Researcher: How does an antibody grip a largely helical surface where small hydrophobic side chains lie among charged ones? That is the problem at this site on holo-[acyl-carrier-protein] synthase from Paenibacillaceae.

The target is: MIIGIGLDVVEMERMARLLAGDTGRKFAERVLTAAELVHYAGMQPRRAVEFAAGRFAAKEAVVKAFGCGIGATVGFRDIELLPDPSGRPMCRLGADAWERLGLPEAGHSIHVAITHERKLAAATAIVETVNAG

The starting antibody Fv is: VH: EVQLQQSGPELVQPGASVKISCKTSGYTGTLLLTHWVKQSHGKSLEWIGGIVPALDAKSYKQSFKDKATLTVDKSSSTAYMELNSLTSEDSAVYYCATNSFEYWGQGTLVTVSA VL: DILLTQSPAILSVSPGERVSFSCRASQSINDNLHWFQQRINGSPRLLIEYASERASGIPSRFSGSGSGTDFTLTINSVESEDIADYYCQQTLVIAYTFGSGTKLEIK

Predicted complex (target, then binder):
């Protein structure tokens, strides 16, 4: 059963400006998990902007699917999006965030799709209940 | 020009630990990422993990999480990889490399004697 | 992990010949495939980034093509200095992975 759907869109030019200089380091640290930051640091600048924009849009979409915003309940770094073996973004939410949401991790699945084009990054998220094992 | 200078060869006994250094010079960016790569004799390359000290971030291949520990001394621009509980399977050449693998160290041969 | 299958294991060619190296990914990696050269007793050397972009200082006889799952490195006219092992690598998914390599020999 689907319990929530989220969508978010981010302008690439805005993301590029946010990532510029020392302000960009702090922005990246605020938005990306440790594993995402290692990946980000290994990219050419243009690809790093696309990566960060996609992850920002996706994390916003995830919290919208839960019916909240980025904040005390679910922060940016509570959400980790890395590709699964099929190449699709796999979303993992931290244990503390599941607790703050009042939801059991085992009973839920989060699905995310991310797309990019020259001016925009967009992401969708679906949260559904699943059979707990 | 970016250069990575690694510490010299190591001959160690099984069960011991070894710490390999990689000093980076000439890097002008703000987000140095140091990768570590294993190459067993006559075999392909295997990514171990990477560390970005400026972002206080590191990531490991799952199979190396209990084998390798990555650290950095920021004052000397030197990255370290410590390998613990060594076995003959750990005998290899170990490389460090930068961000997009554009610069590589010369390699450090680790030999674990029987 | 994403498996990279390189073929053939060994290429044996004469100087001046055109040679192609194949790398197949177990899933789509878009253009996140890179090529490296490793001469005997040398460190890996980045040749091609993102399937088709030559790295700085790499001779124009090296080129790369492909997207998705099938990738090709080509040396248009092989020189004796090109004797080496060649590896592909993907960087879409952590952990990053390398192919098993193709050895280039000169007849």
């Amino acid at each position: 059963m689907i319990i929530g759907i989220g969508l978010d869109v981010v302008e690439m030019e805005r993301m590029a400006r946010l990532l510029a200089g020392d302000t960009g380091r702090k922005f990246a640290e605020r938005v990306l998990t440790a594993a995402e930051l290692v990946h980000y640091a290994g990219m050419q600048p243009r690809r790093a902007v696309e990566f960060a924009a996609g992850r920002f849009a996706a994390k916003e979409a995830v919290v919208k699917a839960f019916g909240c915003g980025i904040g005390a309940t679910v922060g940016f770094r509570d959400i980790e999006l890395l590709p699964d073996p099929s190449g699709r973004p796999m979303c993992r939410l931290g244990a503390d965030a599941w607790e703050r949401l009042g939801l059991p991790e085992a009973g839920h699945s989060i699905h995310v799709a991310i797309t990019h084009e020259r001016k925009l990054a967009a992401a969708t998220a679906i949260v559904e209940t699943v059979n707990a094992g | 020009e970016v250069q990575l200078q690694q510490s010299g060869p190591e001959l160690v006994q099984p069960g011991a630990s070894v710490k390999i250094s990689c000093k980076t010079s000439g890097y002008t960016g703000t987000l140095l990422l140091t990768h570590w790569v294993k190459q067993s004799h006559g075999k392909s390359l295997e990514w171990i993990g990477g560390i970005v000290p400026a972002l206080d971030a590191k990531s490991y291949k799952q199979s190396f999480k209990d084998k390798a520990t990555l650290t950095v001394d920021k004052s000397s621009s030197t990255a370290y990889m410590e390998l613990n509980s060594l076995t003959s399977e750990d005998s290899a050449v170990y490389y460090c490399a930068t961000n997009s693998f554009e610069y590589w160290g010369q390699g450090t041969l680790v030999t674990v004697s029987a | 992990d994403i498996l990279l299958t390189q073929s053939p294991a060994i290429l044996s060619v004469s100087p001046g010949e055109r040679v192609s190296f194949s790398c197949r990914a177990s899933q789509s990696i878009n253009d996140n495939l890179h090529w490296f050269q490793q001469r005997i007793n040398g460190s890996p050397r980045l040749l091609i980034e993102y399937a088709s972009e030559r790295a700085s200082g790499i001779p124009s006889r090296f080129s790369g093509s492909g997207s998705g799952t099938d990738f090709t490195l080509t040396i248009n006219s092989v020189e004796s200095e090109d004797i080496a092992d060649y590896y592909c690598q993907q960087t879409l998914v952590i952990a990053y992975t390398f192919g098993s390599g193709t050895k280039l020999e000169i007849k």

Modeller: It must cover the nonpolar surface while leaving nearby charges with water or a partner. Every structure and binding effect here is computed, not measured. Numbering is sequential along each chain; binder residues are marked heavy or light, and all others are the target's.

Researcher: What do heavy L33→Y, heavy A54→Y and light L92→F do?

Modeller: Their predicted effect is strongly negative. Originally, heavy L33 rests on V38 and A41, while heavy A54 and light L92 make backbone hydrogen bonds to R25 and H39. Three rings may crowd the interface, but no reliable pose emerges to check.

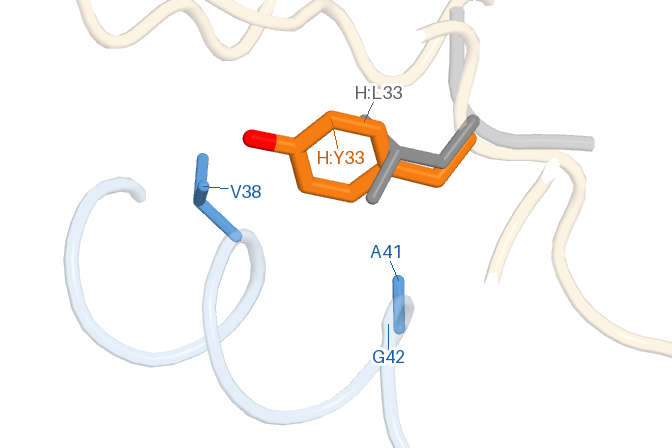
Heavy L33→Y near V38, A41 and G42, with the old side chain gray, the new orange and target residues blue. These views use one predicted model apiece and draw its polar contacts as dashes; a bond that most other predictions lack is treated as absent in the text.

Researcher: And heavy G50→R with light D31→G?

Modeller: Also strongly negative in the prediction. Heavy G50 grazes V38, where arginine may not fit, and light D31→G removes the charge paired with R47. Without a trustworthy pose, either could be responsible.

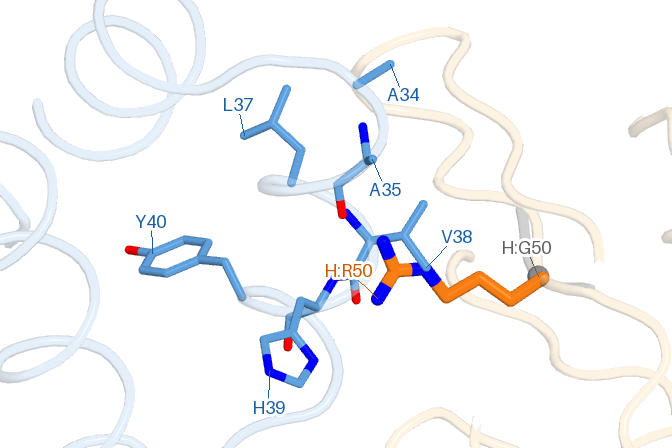
Heavy G50→R, overlaid on the earlier pose, near L37, V38 and H39.

Researcher: What about heavy V52→L and heavy A54→Y, in CDR-H2?

Modeller: The predicted effect is neutral, so the start remains the running best. The leucine adds L37 and the tyrosine lies against R25 and E29, but the backbone hydrogen bond goes, and heavy L55 leaves R25 and L37. Gains and losses seem to cancel.

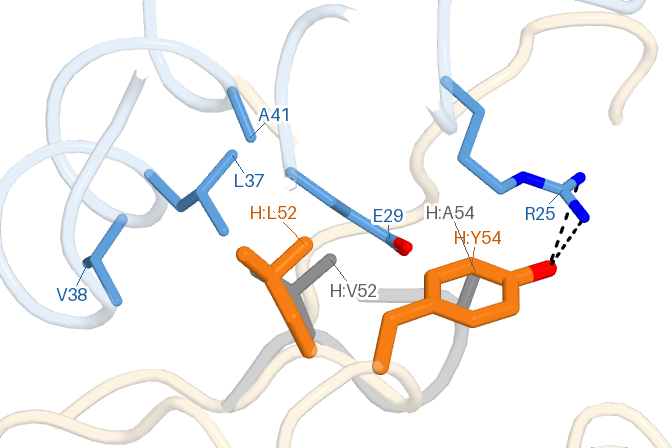
Heavy V52→L and A54→Y with R25, E29, L37 and V38.

Researcher: Heavy L33→W, heavy A54→E and light Y96→T?

Modeller: That design has a negative predicted effect. The tryptophan hydrogen-bonds to V38's backbone, but the glutamate meets R25 without a salt bridge, and light Y96's packing and hydrogen bond with H39 disappear. The pose shifts and heavy V52 loses V38 and A41, which may outweigh the gain.

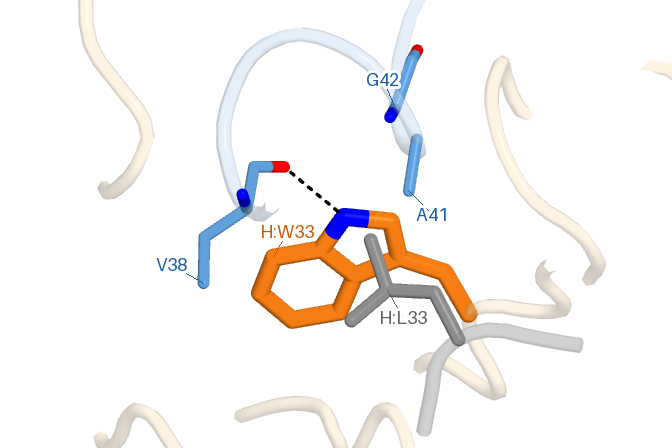
Heavy L33→W beside V38, A41 and G42.

Researcher: How do light Y50→E and light E53→Y fare, in CDR-L2?

Modeller: The prediction is negative. The new glutamate forms salt bridges with R46 and R47, and the new tyrosine touches R46. Exposed charge pairs may not repay losing light Y50's ring against Q44 and R47.

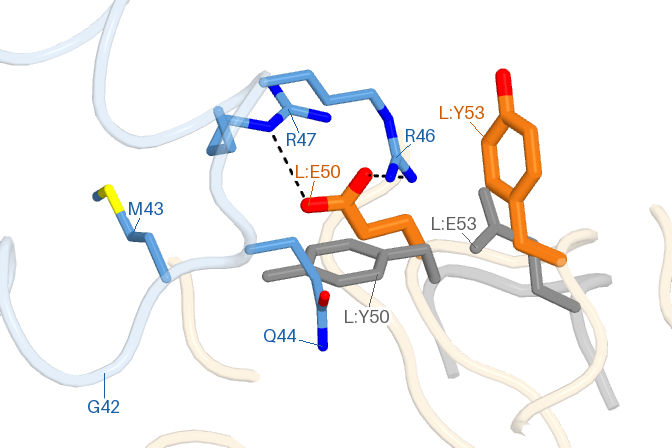
Light Y50→E and E53→Y with Q44, R46 and R47.

Researcher: And heavy V52→I with heavy N99→S?

Modeller: Their computed effect is negative. Isoleucine adds L37, but serine loses the hydrogen bond from CDR-H3 to A41's backbone, probably being too short. Light L92's bond to H39 also goes.

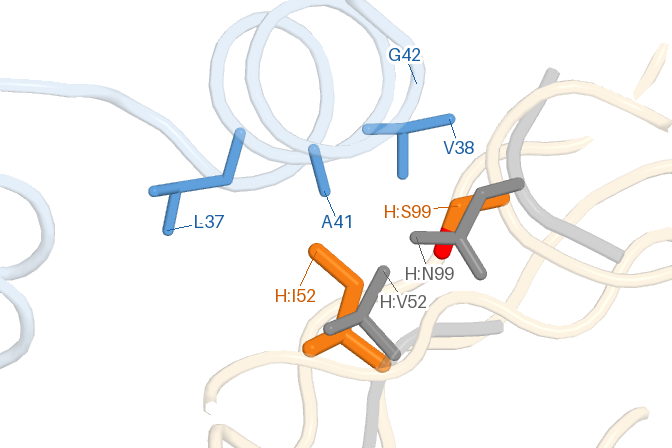
Heavy V52→I and N99→S near L37, V38 and A41.

Researcher: What of heavy S59→Y, light D31→F and light L92→F?

Modeller: A large negative effect is predicted, with no dependable pose. Heavy S59 sits against A35 and V38, perhaps too snugly for a ring, and phenylalanine cannot keep the R47 salt bridge.

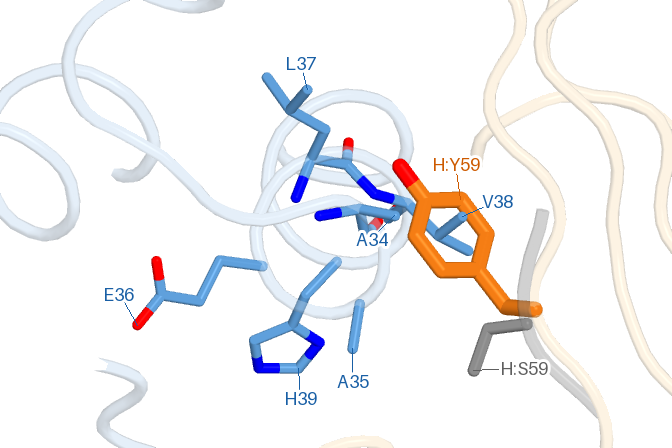
Heavy S59→Y, superposed on the earlier pose, near A35 and V38.

Researcher: Light L92→H and light I94→L, in CDR-L3?

Modeller: The predicted effect is positive, and this becomes the running best. The histidine only brushes H39, without the earlier backbone bond, while the leucine rests on H39 as isoleucine does. These contacts don't explain the gain.

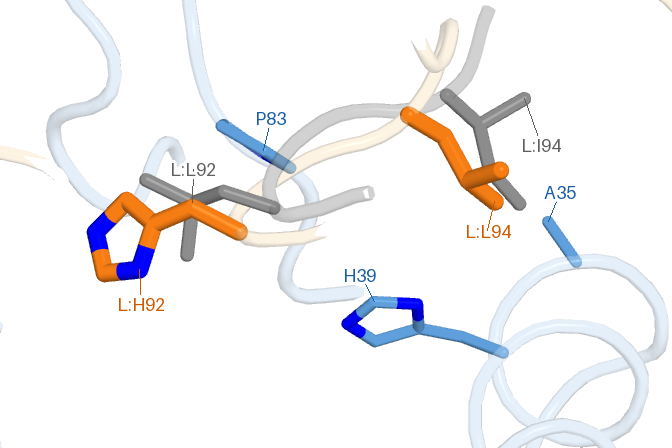
Light I94→L and L92→H with A35, H39 and P83.

Researcher: From there, what do light Y50→W and light Y96→F do?

Modeller: They have a strongly negative predicted effect, leaving the pose uncertain. Phenylalanine lacks the hydroxyl for bonding to H39, and tryptophan may fit poorly against Q44 and R47.

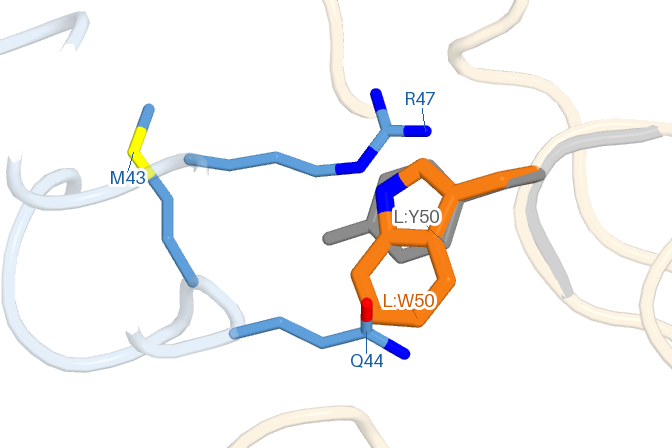
Light Y50→W, placed on the earlier pose, near M43, Q44 and R47.

Researcher: And heavy T30→I with heavy F101→W?

Modeller: The effect is predicted to be negative. Neither position, in CDR-H1 or CDR-H3, touches the target consistently before or after, so contacts offer no explanation.

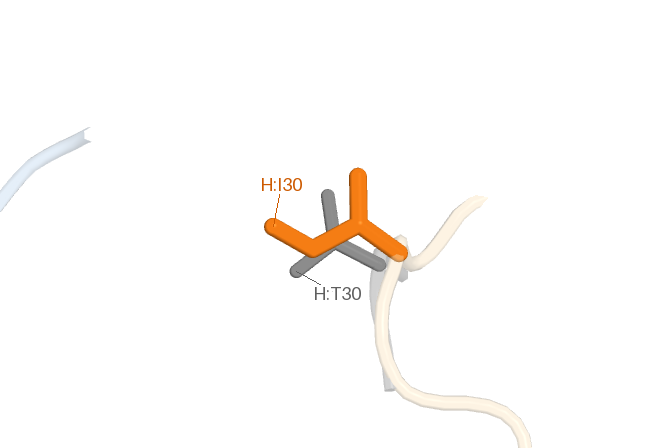
Heavy T30→I, with no target residue near enough to draw.

Researcher: What about heavy L55→S, heavy K58→T and light N30→G?

Modeller: Positive in the prediction, so all three join the running best. The serine keeps E29 but gives up R25 and L37, while heavy L31 settles against R25, Y40 and A41. The smaller residue may permit that rearrangement. The other two mutations make little contact, though the credit cannot be separated.

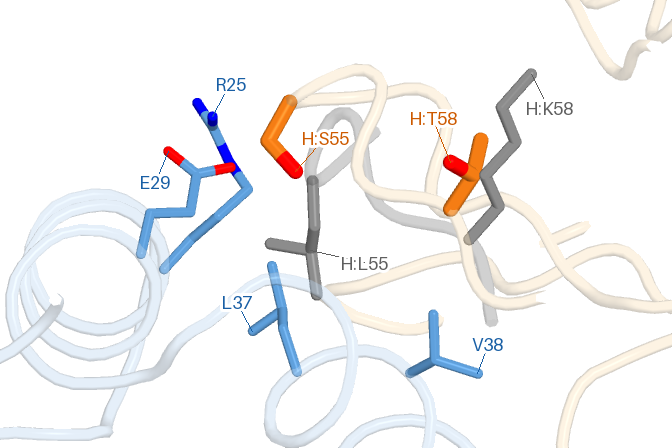
Heavy L55→S and K58→T with R25, E29, L37 and V38.

Researcher: Heavy L31→T and light L94→I?

Modeller: Here the predicted effect is negative. Threonine loses most of heavy L31's packing, presumably through shorter reach. Light 94 moves from A35, its contact in the running best, to V38 and H39, and heavy V52 loses L37.

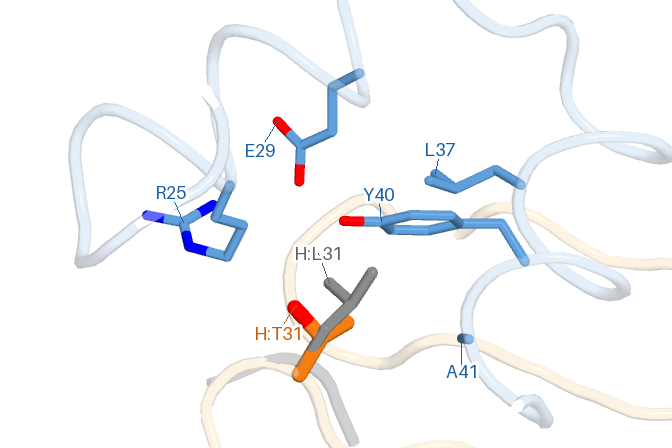
Heavy L31→T near R25, Y40 and A41.

Researcher: How about heavy S59→Y, heavy N99→S and light D31→T?

Modeller: The computed effect is strongly negative. The tyrosine loses V38, the serine loses the bond to A41's backbone, and the threonine replaces the R47 salt bridge with a hydrogen bond. Each loss could contribute.

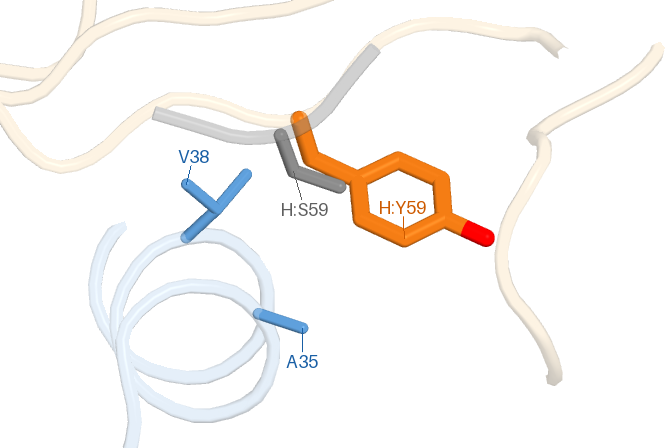
Heavy S59→Y beside A35 and V38.

Researcher: And the reversions heavy T58→K and light L94→I?

Modeller: Their predicted effect is neutral, and neither is kept. Heavy 58 stays peripheral, light 94 trades A35 for H39, and heavy V52 again loses L37. This tolerance suggests that heavy L31→T is the costly half of the earlier pair.

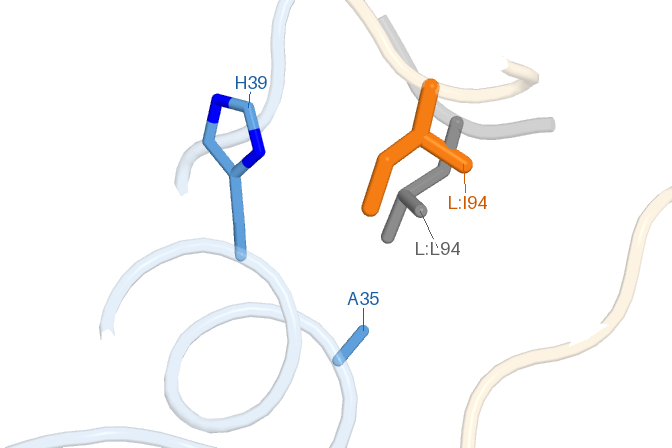
Light L94→I with A35 and H39.

Researcher: What happens with heavy L31→Y, heavy S55→L and heavy S59→F?

Modeller: The prediction turns sharply negative. The tyrosine adds L37 and a hydrogen bond to E29, and the leucine reaches L37 and V38. But the phenylalanine loses A35, and heavy L33 and heavy V52 both leave V38. The added bulk seems to displace existing packing.

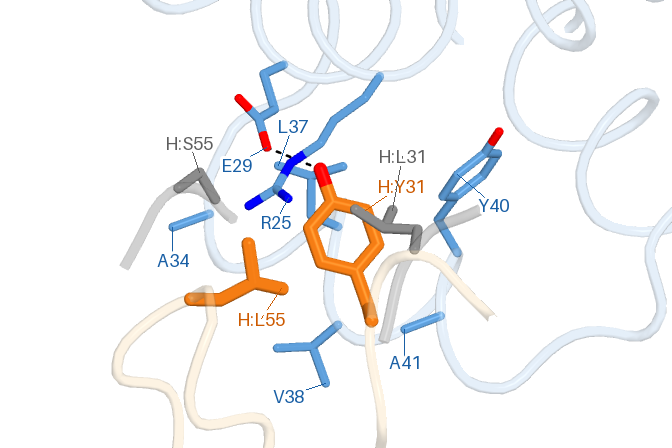
Heavy L31→Y and S55→L among R25, E29, L37, V38 and Y40.

Researcher: Heavy A54→S with light N32→V?

Modeller: A positive effect is predicted, and both enter the running best. Where alanine only skims R25 and E29, serine lies against R25 and hydrogen-bonds to E29. Light 32 hardly meets R47 either way, so the hydroxyl is the likelier cause, though no design isolates it.

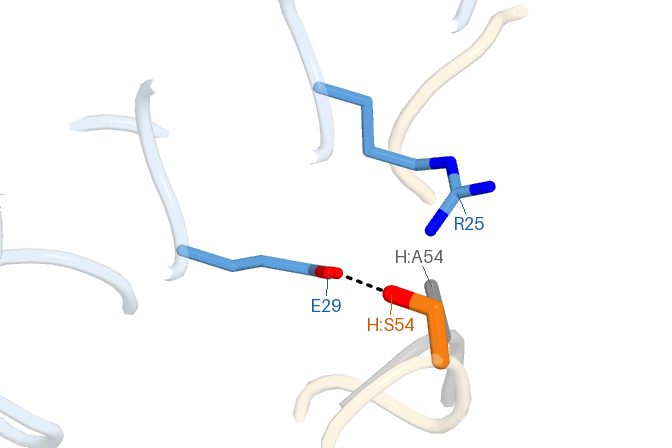
Heavy A54→S beside R25 and E29.

Researcher: And heavy L33→I with light L94→F?

Modeller: That pair's predicted effect is negative. Isoleucine retains V38 and A41, and phenylalanine adds V38 and H39 to A35 and L82. However, light H92 loses the backbone bond to H39 that it has in the running best, perhaps because the ring displaces the loop.

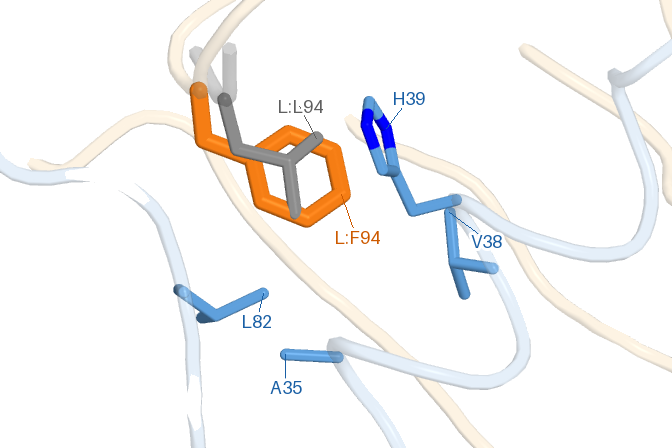
Light L94→F with A35, V38, H39 and L82.

Researcher: Which design is best overall?

Modeller: The one carrying heavy A54→S, L55→S and K58→T with light N30→G, N32→V, L92→H and I94→L. Against the start, the predicted effect is strongly positive, and the interface is modelled with confidence.

Its sequence is: VH: EVQLQQSGPELVQPGASVKISCKTSGYTGTLLLTHWVKQSHGKSLEWIGGIVPSSDATSYKQSFKDKATLTVDKSSSTAYMELNSLTSEDSAVYYCATNSFEYWGQGTLVTVSA VL: DILLTQSPAILSVSPGERVSFSCRASQSIGDVLHWFQQRINGSPRLLIEYASERASGIPSRFSGSGSGTDFTLTINSVESEDIADYYCQQTHVLAYTFGSGTKLEIK

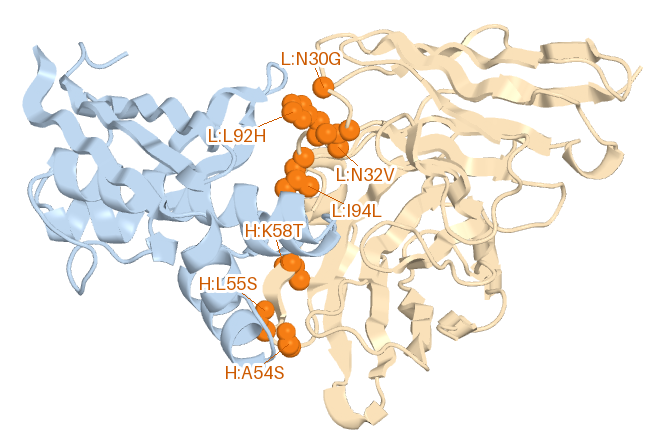
The final complex, target pale blue and binder pale orange, with side chains that differ from the start as orange spheres.

Researcher: What does this target want from a binder?

Modeller: The predictions favor moderate aliphatic side chains, heavy L31, L33 and V52, over the target's helical patch from L37 to A41. They favor serines at heavy 54 and 55, beside E29, and at heavy 59, against A35 and V38. Designs fare best keeping heavy N99 bonded to A41's backbone, light D31 paired with R47, light Y50 against Q44 and R47, and light Y96 on H39. Histidine suits light 92, and leucine or isoleucine suits light 94.

Because mutations come in groups, these preferences are inferences. Still, the predictions argue against aromatic rings at heavy 33, heavy 59 or light 92, and against trading established polar bonds for extra contact.